# Tuning a nanobody against a DUF4286 family protein

The target was a DUF4286 family protein from Cytophagales. The nanobody's site lay on its helices, where hydrophobic side chains sit among lysines and glutamates.

Target sequence: MIQYNLSLFFENSVEEKAILALRKIIVPEIEKQSFISRVYLFEITSHQEPDSKGFSLQCWIEPEFEKQLEIIEALVSGFLIEEFPNQHVYFPSQLKKL

Starting nanobody: EVQLVESGGGLVQPGGSLRLSCAASGFSLSDIPAIGWVRRAPGKGEELVARIYPSVGFTSYADSVKGRFTISADISKNTAYLQMNSLRVEDTAVYYCAKGDLPNYGTGYGFDYWGQGTLVTVSS

A model of the two together, with the target as the first chain:
């Protein structure tokens, strides 16, 4: 099982809109992908910058679908560029259990 | 069978108004992420005019139409609308209703189904 994480940071001014977009649009669209086992969305509560809000979007997939992770990154980044231009940054990471 | 049927186009003078309708059938507007309007003017490429995400009510507009056009959706009638006010000659185009997935990085729109279009002509 691979954990793919997108750390997402938004300007404070769009926090409410961002939470709605993540919960009501992005997570449901990721869940529709047949290669996705589980999706979790968390607020990042530590090491917070005073002018931004952070979230962790965690996708769990079987290793055979590793190449399909680019679909998730393209889906999320395309939406954010369109609906939150210059108001977001994101950092992808892929995690392996030791 | 999925269908999007546009109506409300026509000839109008500068400064006038039109309301475009997009009647959807074969699916519910509540079951898609996005629906919108794309226009193609003679000799020009495609321009995303407006988009709505019905589940949350978010709207976005091309800079060229902000403040003049309003997109809306009526879930009970399964219909999207584009209210076009203060029309200009440069708004002359075929207007397509389109629905689909979220925009992808580098692709722009994310639409996977398009109607046949309705012509809007703005001329004195």
């Amino acid at each position: 099982m691979i954990q793919y994480n997108l750390s997402l940071f938004f300007e404070n001014s769009v926090e409410e809109k961002a939470i709605l977009a993540l919960r009501k649009i992005i997570v449901p669209e990721i869940e529709k992908q047949s290669f996705i086992s589980r999706v979790y969305l968390f607020e990042i509560t530590s090491h917070q910058e005073p002018d931004s809000k952070g979230f962790s979007l965690q996708c769990w997939i079987e290793p055979e679908f590793e190449k399909q992770l680019e679909i998730i990154e393209a889906l999320v980044s395309g939406f954010l560029i369109e609906e939150f231009p210059n108001q977001h940054v994101y950092f992808p990471s892929q995690l392996k259990k030791l | 069978e999925v269908q999007l049927v546009e109506s409300g186009g026509g000839l109008v003078q500068p400064g006038g108004s039109l309301r475009l309708s997009c009647a959807a059938s074969g699916f519910s507007l509540s079951d898609i992420p996005a629906i919108g309007w794309v226009r193609r003017a003679p000799g020009k490429g495609e321009e995303l005019v407006a988009r709505i995400y019905p589940s949350v009510g978010f709207t976005s507009y091309a800079d060229s139409v902000k403040g003049r056009f309003t997109i809306s959706a009526d879930i009970s009638k399964n219909t999207a609308y584009l209210q076009m006010n203060s029309l200009r000659v440069e708004d002359t185009a075929v207007y397509y209703c389109a629905k689909g997935d979220l925009p992808n990085y580098g692709t722009g729109y994310g639409f996977d189904y398009w109607g046949q279009g309705t012509l809007v002509t703005v001329s004195s």

Numbering runs sequentially along each chain, without an antibody scheme. All structures and binding effects here were computed, and none was measured in a laboratory. Each trial mutated the best design so far, called the baseline.

## The CDR3 tip and nearby loops

Trial 1 made S55K/P103G. In CDR2, S55 had grazed target K24 and I25. In CDR3, P103 had rested against target G78, F79 and E82, with a backbone hydrogen bond to F79. Following these mutations, the complex showed essentially unchanged predicted binding, and neither was kept. K55 brushed target K24 and P28, and G103 just reached L75. Binder Y105 took over the proline's patch, perhaps compensating for its loss.

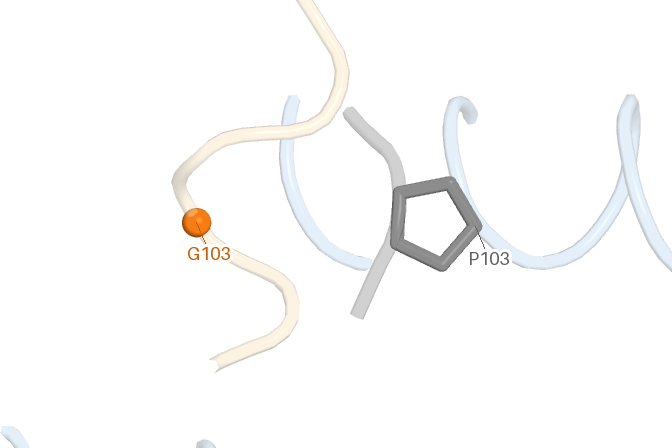
P103G, with the old binder overlaid on the new pose, old in gray and new in orange; target residues, blue in close-ups, are too distant to appear. Here and below, any dashes link polar atoms that lie close in one sampled model; only those that persist from model to model count as bonds in the text.

Trial 2 made P103L, replacing the same proline on target G78, F79 and E82. The bottom line was improved predicted binding, and this became the baseline. L103 settled against target L75, binder Y105 covered G78 and F79, and binder S60 hydrogen-bonded to E83. Binder D101 moved away from the like-charged target E29, while binder R51 lost its salt bridge to E82 and L102 lost contact with I25. Leucine probably helped by burying hydrophobic surface at L75, which glycine could not supply.

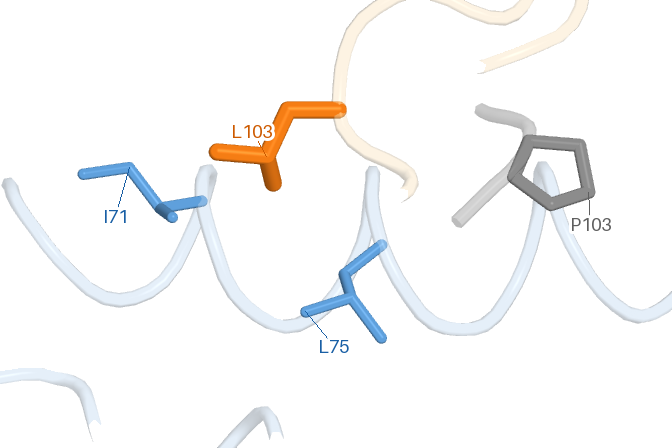
P103L beside target I71 and L75, with the old binder overlaid on the new pose.

Trial 3 made A34F in CDR1, where alanine had no steady target contact. With A34F, the modelled complex seemed about as tightly bound, so the baseline stayed. F34 did not engage the target either. Binder R51 regained its bridge to target E82 and binder L102 gained contacts with I25 and E29, showing that added contacts need not improve a design.

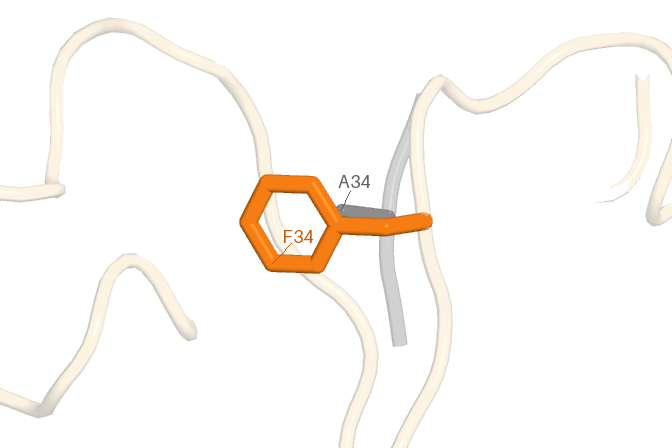
A34F, with no target residue near enough to draw.

## CDR2 along the target's K17–I25 stretch

Trial 4 made S55G/F58Y. S55 had lightly touched target K24 and I25, and F58 had leaned on K17 and A21. The pair underperformed the baseline by a wide margin in predicted binding and was dropped. No reliable pose emerged. Glycine may have loosened the loop, or the tyrosine hydroxyl may have been costly to bury, but their effects could not be separated.

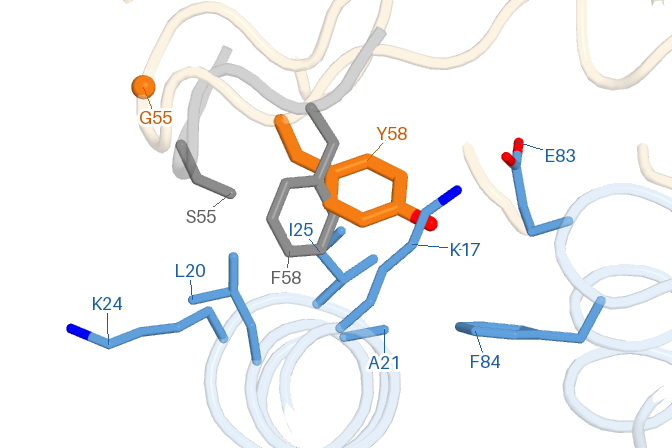
S55G/F58Y with target K17, L20, A21, K24, I25, E83 and F84.

Trial 5 made F58W, changing the ring that lay on target K17 and A21. Computed against the baseline, the outcome was positive for binding, and the mutation was kept. W58 held those contacts and added L20 and I25, suggesting that the larger ring covered this hydrophobic patch more fully. Binder R51 bridged to target E82, S55 hydrogen-bonded to the target's K24 backbone, and L102 met target E29. Binder V56 lost target I25, and S60 lost its bond to E83.

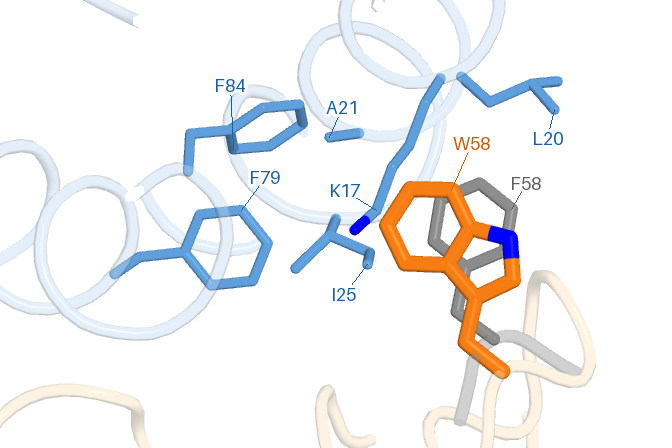
F58W with target K17, L20, A21, I25, F79 and F84.

## Side chains across the three loops

Trial 6 made D31S/L103V. In CDR1, D31 had formed a backbone hydrogen bond to target K32, while L103 had nestled against A74 and L75. With the pair in place, predicted binding fell, and it was discarded. S31 preserved the hydrogen bond, V103 touched target I71 instead, and binder D101 again approached target E29. The shorter valine may have fitted poorly, though neither mutation was tested alone.

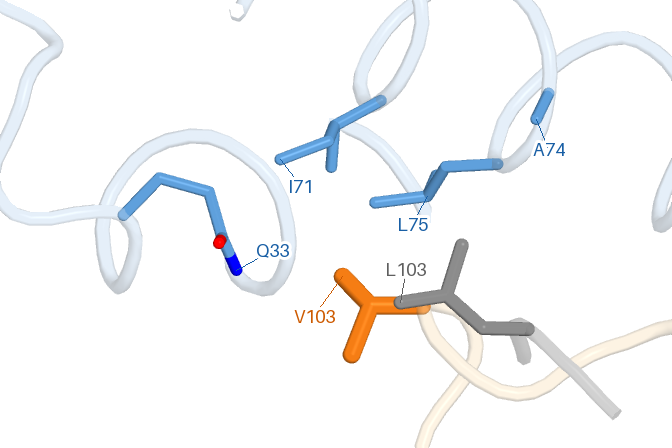
L103V with target Q33, I71, A74 and L75.

Trial 7 made Y53K in CDR2. The tyrosine had lain against target I25, F79 and E83 and hydrogen-bonded to E83. Following Y53K, the complex showed severely impaired predicted binding, so tyrosine stayed. The variant could not be placed with confidence. Lysine can pair with glutamate, but it probably could not replace a ring against I25 and F79.

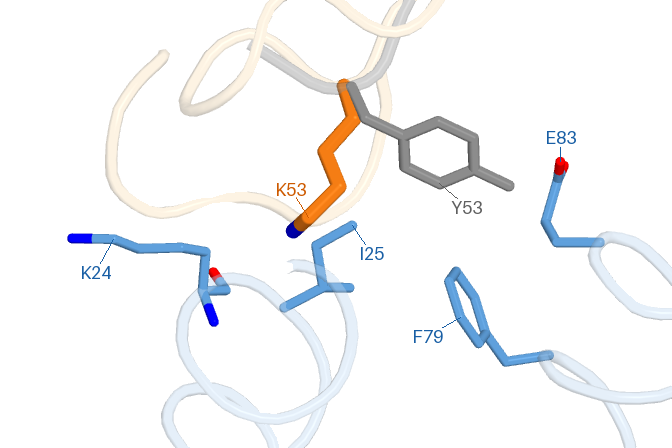
Y53K overlaid on the earlier design's pose, with target K24, I25, F79 and E83.

Trial 8 made Y53N, replacing that same ring on target I25, F79 and E83. The result was far poorer predicted binding, and the baseline stood. The pose was uncertain. Asparagine can form hydrogen bonds, but it was probably too short and polar to span this patch.

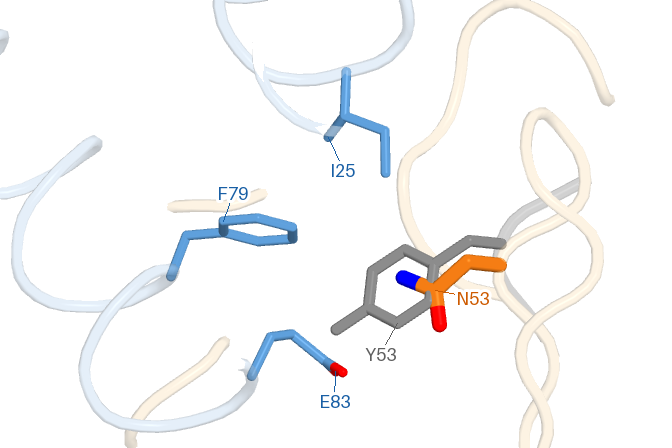
Y53N with target I25, F79 and E83.

Trial 9 made I32Q in CDR1, where isoleucine had only skimmed target K32. With I32Q, the modelled complex seemed more loosely bound, and isoleucine was retained. Q32 made no lasting contact, and binder L103 lost target A74. These small changes explain little, although isoleucine may have supported the loop's shape.

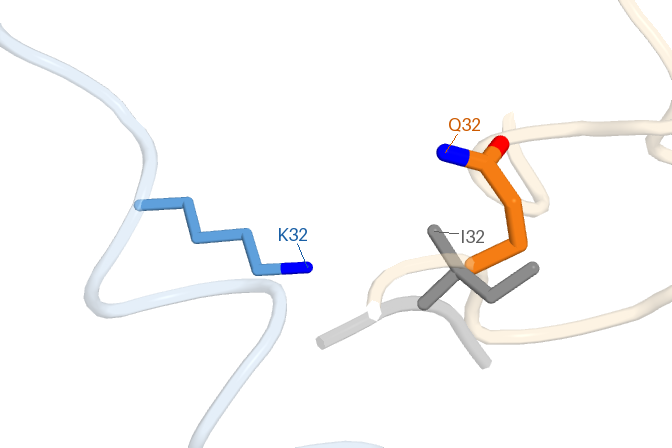
I32Q beside target K32.

Trial 10 made L103D, changing the leucine that sat on target A74 and L75. It fell far short of the baseline in predicted binding and was rejected. D103 only grazed target Q33, I71 and L75, and binder D101 drew near target E29. A carboxylate is costly to strip of water, so it was probably a poor match for this hydrophobic surface.

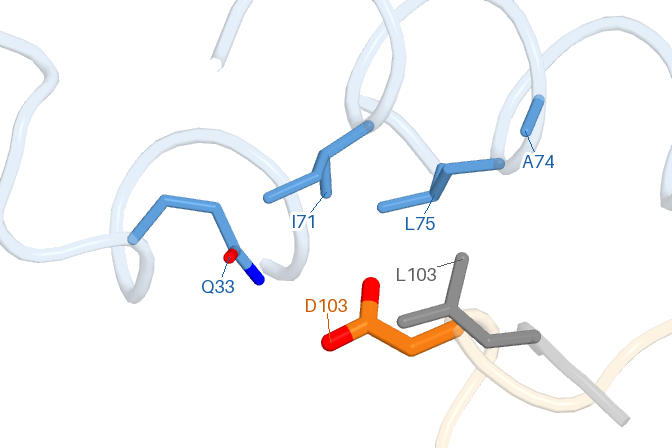
L103D with target Q33, I71, A74 and L75.

Trial 11 made A34F/Y105F. A34 had lacked steady target contact, while Y105 in CDR3 had covered target G78, F79 and E82. The computed outcome was positive for binding, and both mutations entered the baseline. F34 stayed off the target and F105 kept the same partners, so the contacts did not explain the gain. Losing the hydroxyl may have made the ring easier to bury. A34F alone had been neutral, which points toward Y105F, but that test used an earlier baseline.

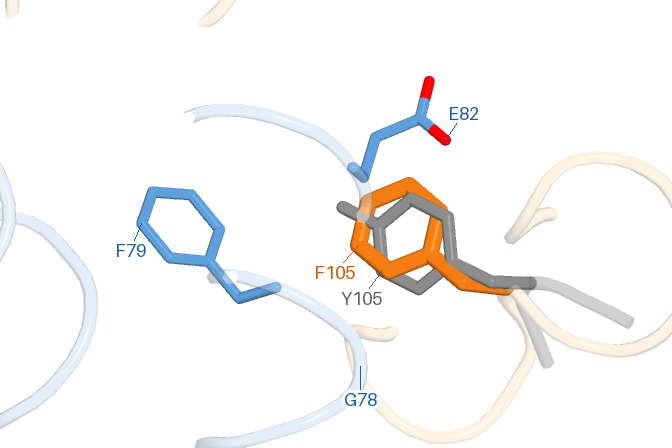
Y105F with target G78, F79 and E82.

## CDR2 and the flanks of CDR3

Trial 12 made V56R in CDR2, where valine had rested on target K24. With V56R in place, predicted binding fell sharply, and valine stayed. No dependable pose was found. A long, positive side chain beside a lysine may have brought both crowding and repulsion.

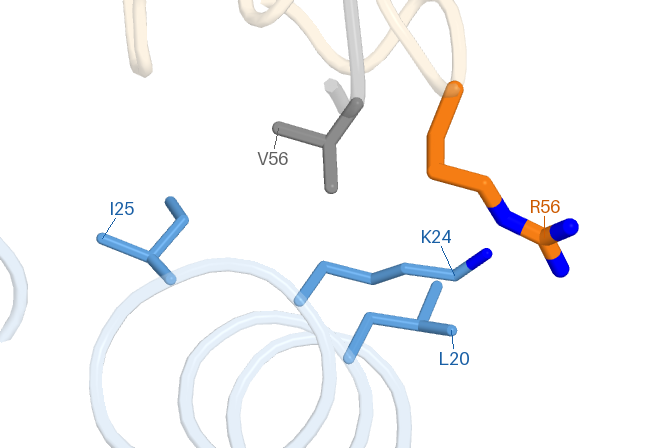
V56R with target L20, K24 and I25.

Trial 13 made Y109F, at a CDR3 position without steady target contact. Following Y109F, the complex showed much the same predicted binding, and the baseline was unchanged. F109 also stayed clear of the target, so the hydroxyl probably mattered little.

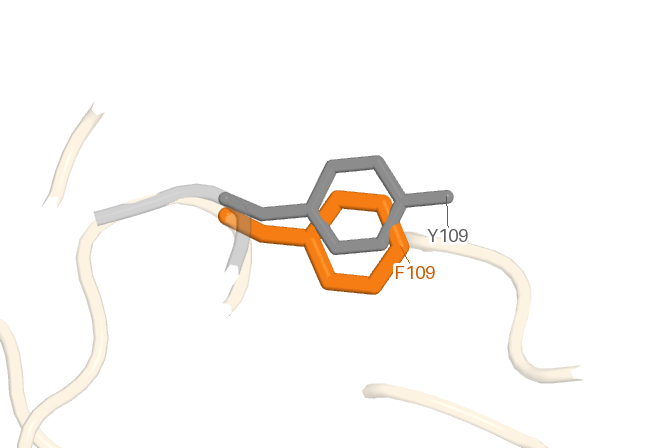
Y109F, with no target residue close enough to show.

Trial 14 made T107R, at another CDR3 position with no consistent target partner. The bottom line was that predicted binding was largely unaffected, and threonine remained. R107 found no partner either, suggesting that its charge was too remote from the site's glutamates to help.

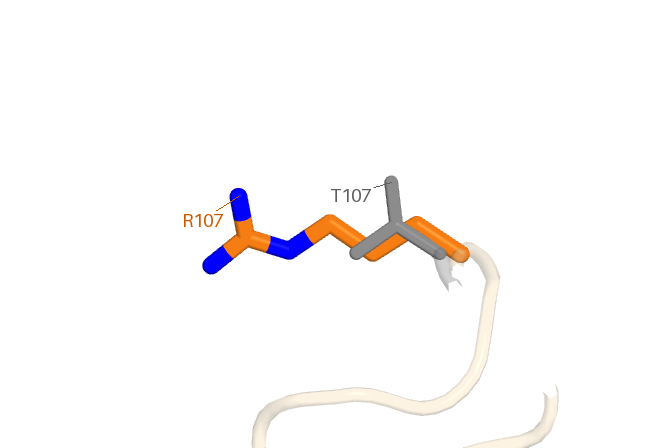
T107R, with no target residue within drawing range.

Trial 15 made Y53N on the newer baseline, where tyrosine still touched target I25 and F79 and hydrogen-bonded to E83. With Y53N, the modelled complex seemed far more loosely bound, and the mutation was discarded. The pose was again unresolved, so A34F/Y105F had apparently not made this ring dispensable.

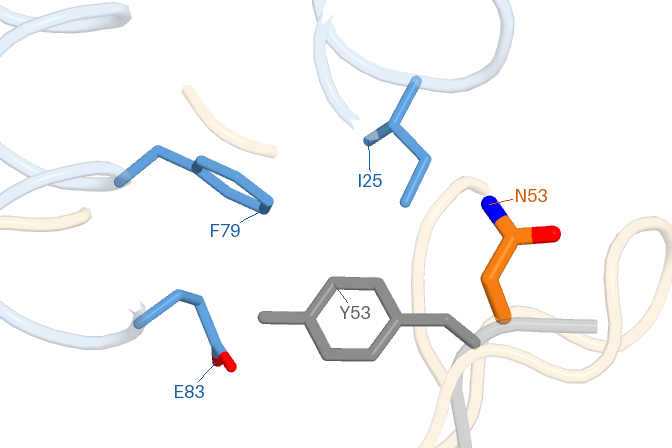
Y53N beside target I25, F79 and E83.

Trial 16 made D101N in CDR3, where aspartate had no steady target contact in the baseline. It outperformed the baseline in predicted binding and was kept. N101 had no steady contact either, leaving the reason uncertain. However, D101 had approached target E29 in the starting design and in trials 6 and 10, so a neutral residue of similar shape may have relieved repulsion.

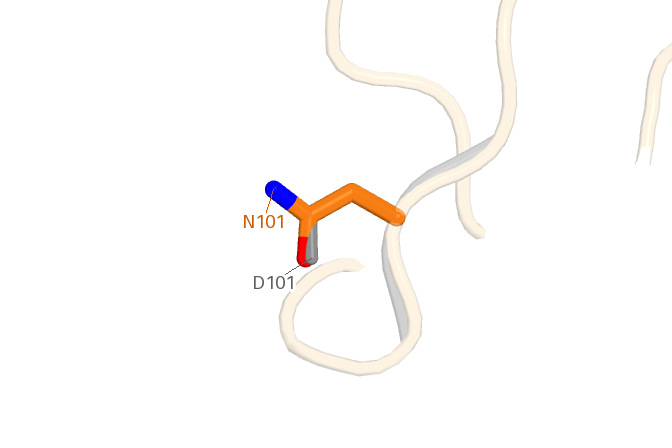
D101N, with no target residue near enough to appear.

## The assembled interface

The best design carried A34F/F58W/D101N/P103L/Y105F. It was predicted to bind far better than the starting nanobody, with a confidently modelled interface.

Final nanobody: EVQLVESGGGLVQPGGSLRLSCAASGFSLSDIPFIGWVRRAPGKGEELVARIYPSVGWTSYADSVKGRFTISADISKNTAYLQMNSLRVEDTAVYYCAKGNLLNFGTGYGFDYWGQGTLVTVSS

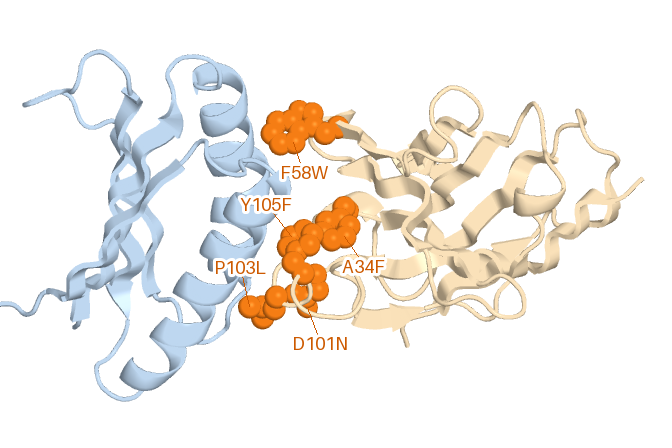
The final complex, with the target pale blue, the binder pale orange and side chains that differ from the start as orange spheres.

The predictions favored hydrophobic coverage of the target's helices, with polar bonds around it. In CDR2, that meant tyrosine at 53 against target I25, F79 and E83, tryptophan at 58 against K17, A21 and I25, and a compact valine at 56 beside K24. In CDR3, it meant leucine at 103 against target I71, A74 and L75, and an aromatic ring at 105 over G78, F79 and E82. Binder L102, never varied, spanned target I25, E29, L75 and F79. Around these, binder R51 formed salt bridges with target E82 and E83, while binder D31 and S55 hydrogen-bonded to target K32 and K24, respectively.

The predictions preferred neutral asparagine to aspartate at binder position 101. They disfavored lysine or asparagine at 53, arginine at 56, aspartate at 103 and glutamine at 32, and offered no gain from the mutations tried at 107 and 109.